Changes to a minibinder against lipoate-protein ligase

The target was lipoate-protein ligase from Sulfolobaceae, possibly one domain of it.

Target sequence: MICERIFRSRAGKTVILRVYIENEIKRVEVTGDFFGEEEEVVEAERDLANLKLPSSRLIGVDPQELLKEVEECLLIGSKRS

Starting binder: GVVLPLHPSRSEFLRWAEEVIREASSDERARRLYEIAKRAAYENADTPEEREAVERNVKRVESLSPREMLREMFYGAPGAAIRQAAAIQRALQ

Predicted structure:
């Protein structure tokens, strides 16, 4: 299953999440118009795939916003019907 | 070429970026695309912290070749990339 979340951060940036789920989260992809170097984004994706609060420093989106949206994907998946 | 969707995944963006870099066959074309991307990044920088991040990235890449500058604009700041990509895609039409 692929869950896509498109949201506006509190700082006004567009954030695009794709969460790849089978029995568990397999991968998370993050992009948008916030600011962050590739290494910082990749680290955040890894943390989110493990349901951990990202430690990397992204400008324009808070780690809590990202984790909340990933968790929403799990709630949608668990409801499925 | 490859057309970037309105809300790309990071994988879709990177695939698009590699195509753009590959087709930027001259220093003049690469520099023109870089300048378009730079302007888009500044236009998306709404706060002093965001502007500072753009300036830091620009200073870091300023001594590189035009193609390397373009690559670093895509890989060094992928978070702002959908704004830069949209601007470049419009310019290529």

All structures and binding effects here were computed rather than measured, and would need experimental confirmation.

The first mutant combined S9R and P78K, and with these changes binding would probably be compromised. Binder Ser9 had hydrogen-bonded to target Glu29, whereas arginine lost that bond and put a positive charge beside target Arg18, whose salt bridge to binder Glu12 disappeared. In another binder loop, Lys78 gained a salt bridge to target Glu45. Repulsion at position 9 was a plausible cause, but neither change was tested alone.

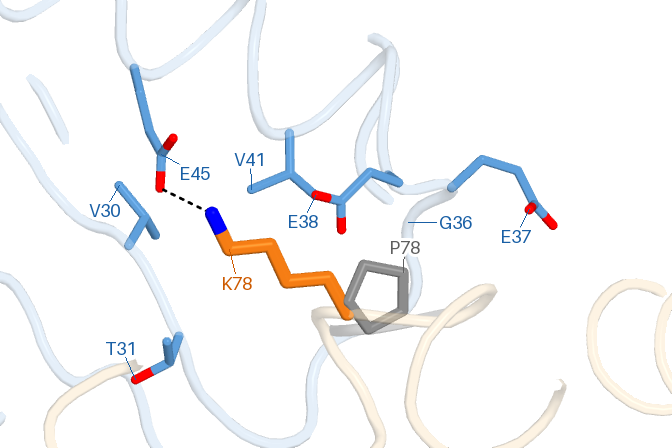
P78K near target Glu38, Val41 and Glu45, with the old side chain gray, the new one orange and target residues blue. These views use one predicted model apiece and draw its polar contacts as dashes; the text follows the consensus of the predictions, so the two can differ.

The pair L14P and E49D was expected to weaken the complex. Binder position 14 made no lasting target contact as either residue, though proline could have strained the first helix. In the third helix, Glu49 had rested against target Ile59, which the shorter aspartate hardly reached. Either change might have been responsible.

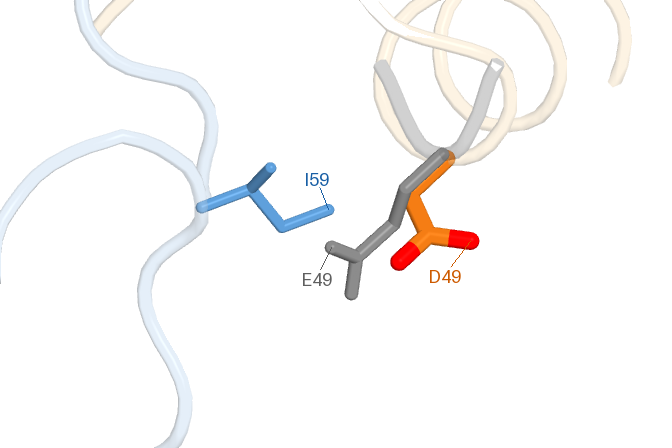
E49D beside target Ile59.

Due to N44Q, the predicted interaction was undermined. Binder Asn44, in the second helix, had hydrogen-bonded to target Lys13 and the backbone of Asp33 while lying against Phe35. Glutamine kept most of this, but lost its side-chain bond to Lys13 and pressed against Asp33. The longer amide perhaps fitted this space poorly.

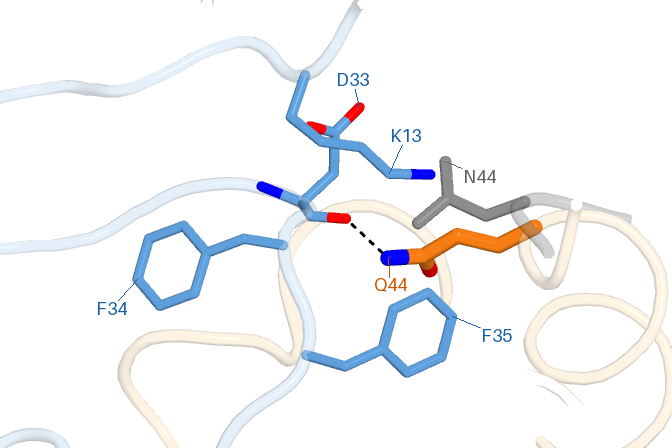
N44Q among target Lys13, Asp33 and Phe35.

With P78V applied, binding was presumably enhanced, and this mutant became the working design. Proline in this binder loop had leaned on target Glu37 and Glu38, while valine only grazed Gly36, so the contacts did not explain the gain. Removing the proline ring frees a backbone NH and allows more conformations, which may have helped the loop settle.

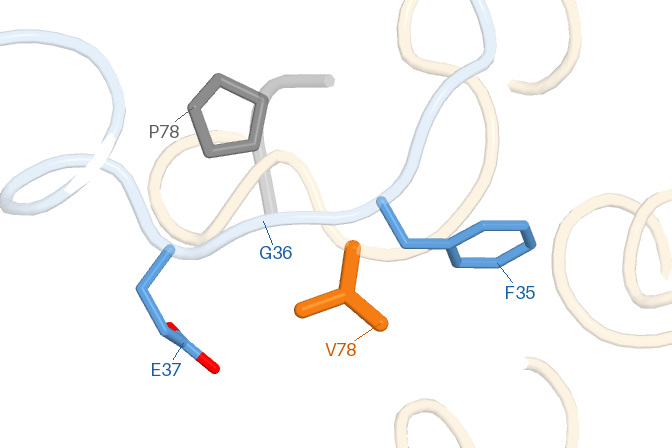
P78V near target Phe35, Gly36 and Glu37, with the old binder laid onto the new pose.

Once S9D was present, the binder's predicted hold loosened sharply, and no reliable complex could be modelled. Aspartate replaced the hydroxyl that had bonded to target Glu29 with a negative charge likely to repel it. Taken with the earlier arginine mutant, this suggested that a small neutral donor suited the spot between target Arg18 and Glu29.

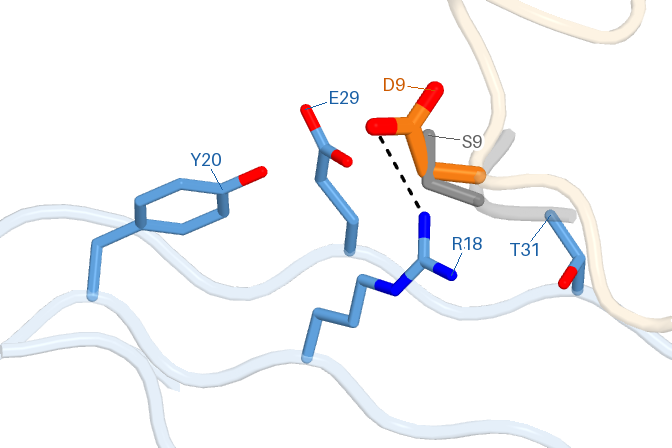
S9D near target Arg18 and Glu29.

If E50R were made, binding would probably be severely compromised, as the model found no dependable placement for the binder. Glu50, in the binder's third helix, had formed a salt bridge with target Lys13 and lain against Phe35. Reversing its charge presumably turned that attraction into repulsion.

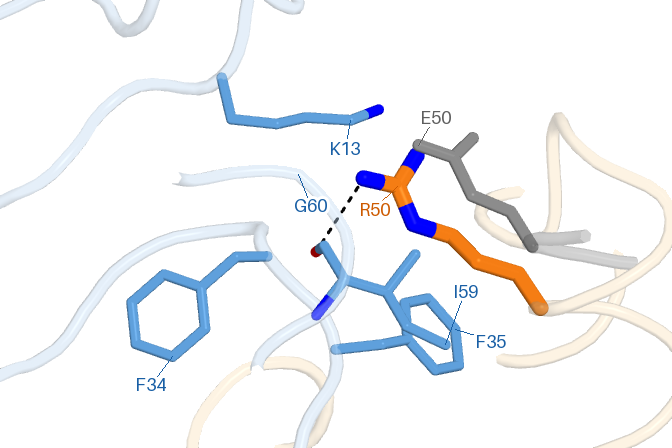
E50R near target Lys13, Phe35 and Ile59.

R10A was expected to weaken the complex greatly, and it left the binding geometry uncertain. From the binder's first helix, Arg10 had formed salt bridges with Glu38 and Glu45 on a target helix. Alanine had neither the reach nor the charge to engage that acidic patch.

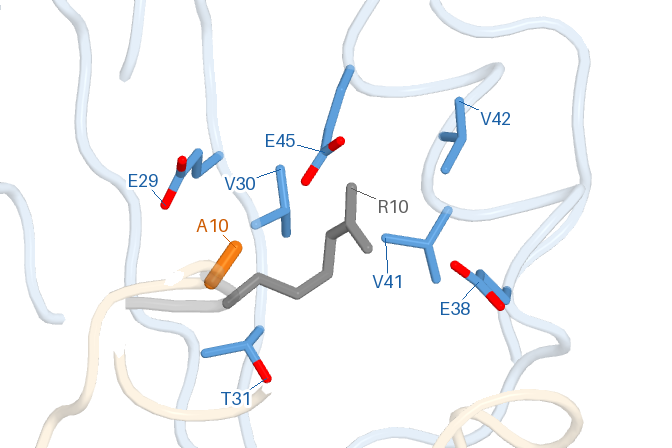
R10A near target Glu38 and Glu45, with the mutant laid onto the earlier design's pose.

Owing to N44D, the modelled interaction was badly undermined, with no trustworthy arrangement of the two chains. Aspartate is about the size of asparagine, but cannot donate a side-chain hydrogen bond to the backbone of target Asp33. It would also bring like charges together, which probably outweighed any attraction to target Lys13.

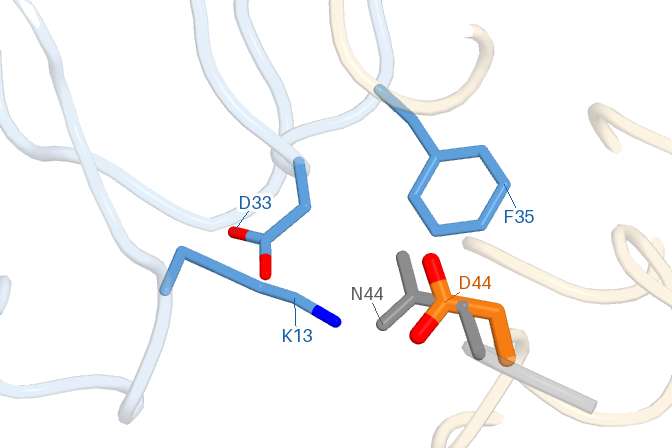
N44D among target Lys13, Asp33 and Phe35.

With R10V and A53G applied together, binding was presumably much reduced, and again no convincing complex emerged. Valine, like alanine, could not replace the salt bridges of binder Arg10. Binder Ala53 had only brushed target Ile59, though glycine might have destabilized the third helix. Given R10A, losing the arginine was probably enough.

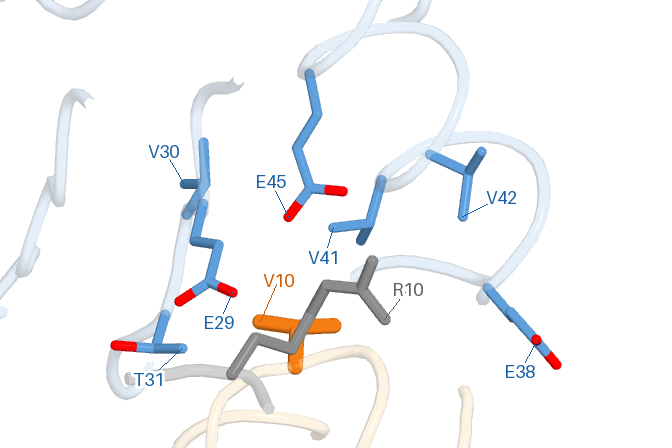
R10V near target Glu38, Val42 and Glu45.

With N44G present, the binder's predicted hold stayed about the same, and the working design kept its asparagine. Glycine retained the backbone hydrogen bond to target Lys13 but gave up the contacts with Asp33 and Phe35, while binder Glu50 came to touch target Ile59. Position 44 thus seemed to tolerate losing its side chain better than gaining length or negative charge.

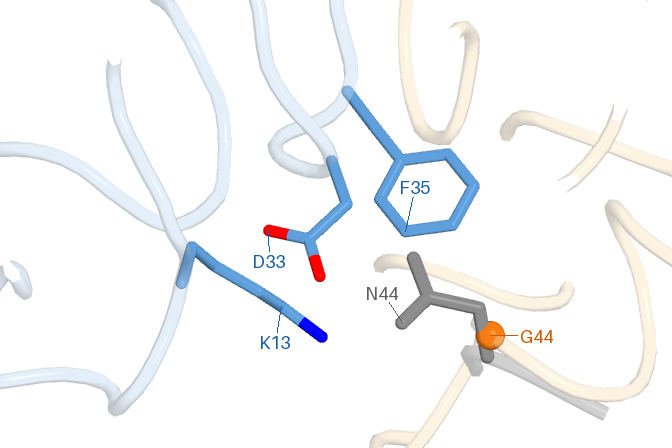
N44G near target Lys13, Asp33 and Phe35.

Were A45M made, binding would probably be compromised. In the loop after the binder's second helix, both alanine and methionine merely skimmed target Phe35, so the larger side chain added no real packing. Binder Glu50 and Gly79 picked up contacts with target Ile59 and Gly36, leaving the decline unexplained.

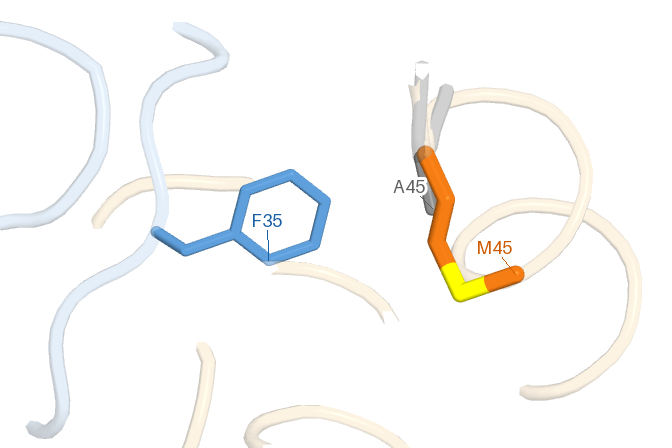
A45M beside target Phe35.

E12A was likewise expected to weaken the complex. It removed the salt bridge between the binder's first helix and target Arg18, and binder Ser9 also lost its hydrogen bond to target Glu29. The glutamate may therefore have steadied the neighboring polar contacts as well as supplying its own.

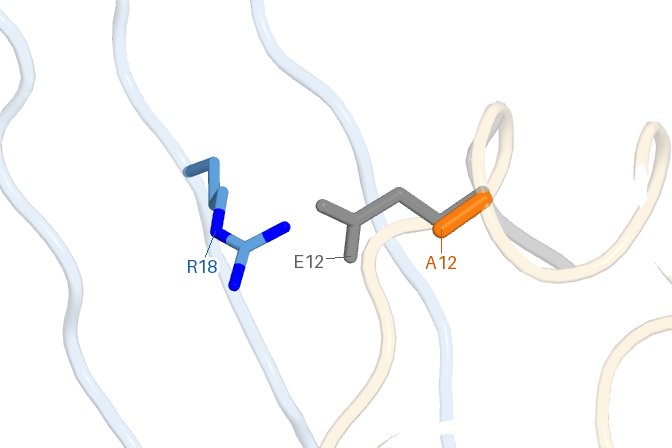
E12A beside target Arg18.

Due to A80N, the predicted interaction was greatly reinforced, and the change joined P78V in the working design. Binder Ala80 had by now only a faint contact with target Gly32, Asp33 and Phe34. Asn80 formed a main-chain hydrogen bond with Phe34, as alanine had in the starting design, and binder Gly79 formed one with target Gly36. Farther away, binder Pro8 bonded to target Thr31 and Arg10 settled against Val42. Asparagine may have favored a loop shape that matched the target's backbone.

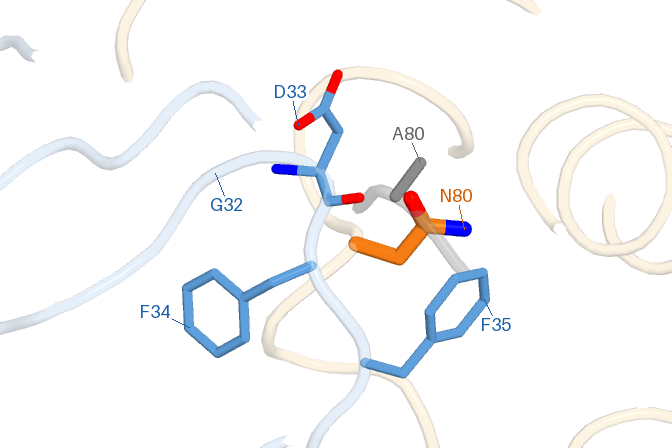
A80N beside target residues Gly32 to Phe35.

With G76K applied, binding was presumably much reduced. Gly76, in the binder's fourth helix, had sat lightly against target Gly36 and Glu37. Lysine formed a salt bridge to target Glu39, and binder Arg10 regained one to Glu38. However, Arg10 lost its contacts with target Glu29 and Val42, and binder Pro8 its bond to Thr31. Making room for a side chain here may have shifted the whole binder.

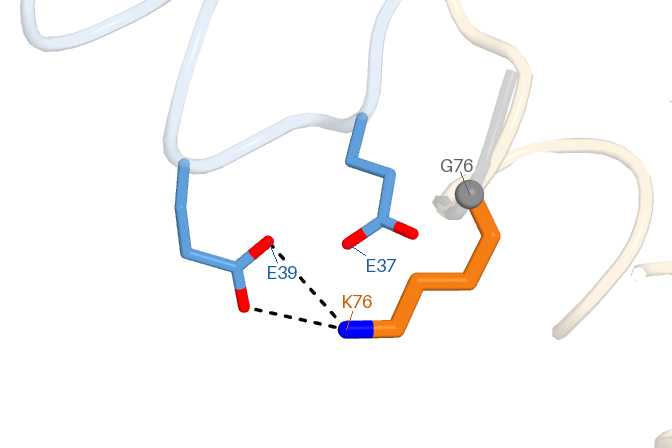
G76K near target Glu37 and Glu39.

Once I82Y was present, the predicted hold loosened markedly. Ile82, in the binder's last helix, had nestled against target Thr14, Ile16 and Gly32, with a main-chain hydrogen bond to Gly32. Tyrosine lost that bond and the Thr14 contact, touching Asp33 instead. Binder Arg10 bridged to target Glu38 but drew back from Val42 and Glu45, and Ser11 lost its backbone bond to target Glu29. The ring was probably too bulky for this site.

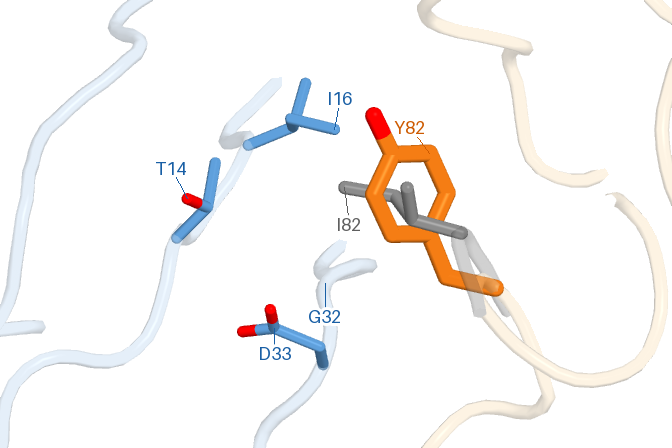
I82Y among target Thr14, Ile16, Gly32 and Asp33.

If R67K and Q84L were made together, binding would probably be improved, and both were carried forward. These positions, in the binder's fourth and fifth helices, had no persistent target contact before or after. Leucine might have stabilized its helix, but the contacts offered no explanation and neither change could be credited alone.

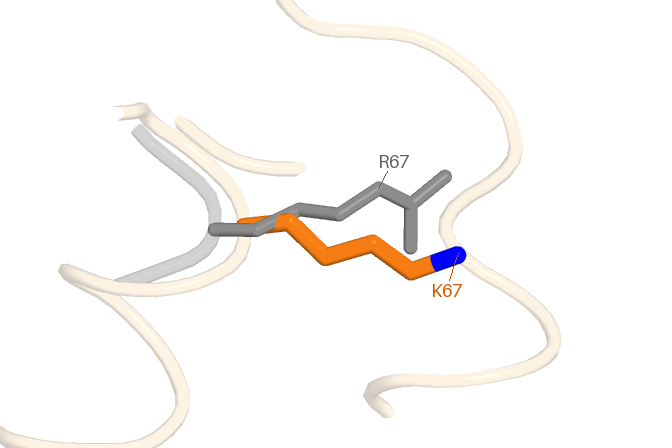
R67K, with no target residue close enough to be drawn.

That last mutant was the best overall, carrying R67K, P78V, A80N and Q84L. It had a confidently modelled interface and was predicted to bind far better than the starting design.

Final binder: GVVLPLHPSRSEFLRWAEEVIREASSDERARRLYEIAKRAAYENADTPEEREAVERNVKRVESLSPKEMLREMFYGAVGNAIRLAAAIQRALQ

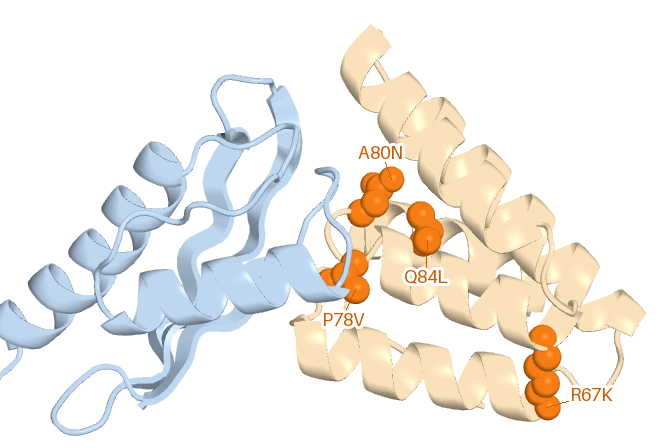
The final complex, with the target pale blue, the binder pale orange and side chains that differ from the start as orange spheres.

The predictions favored a binder whose residues 78 to 82 made main-chain hydrogen bonds along the target loop from Gly32 to Gly36. Valine at 78 and asparagine at 80 suited that stretch, with a compact aliphatic residue at 82 against target Thr14 and Ile16, and glycine at 76 leading into it. Elsewhere they favored a small neutral donor at binder position 9 for target Glu29, arginine at 10 for the acidic helix around target Glu45, and glutamates at 12 and 50 for target Arg18 and Lys13. Position 44 accepted asparagine or glycine. They disfavored like charges facing each other, extra length or an acid at 44, and bulk at 45, 76 or 82, even where it brought a new salt bridge.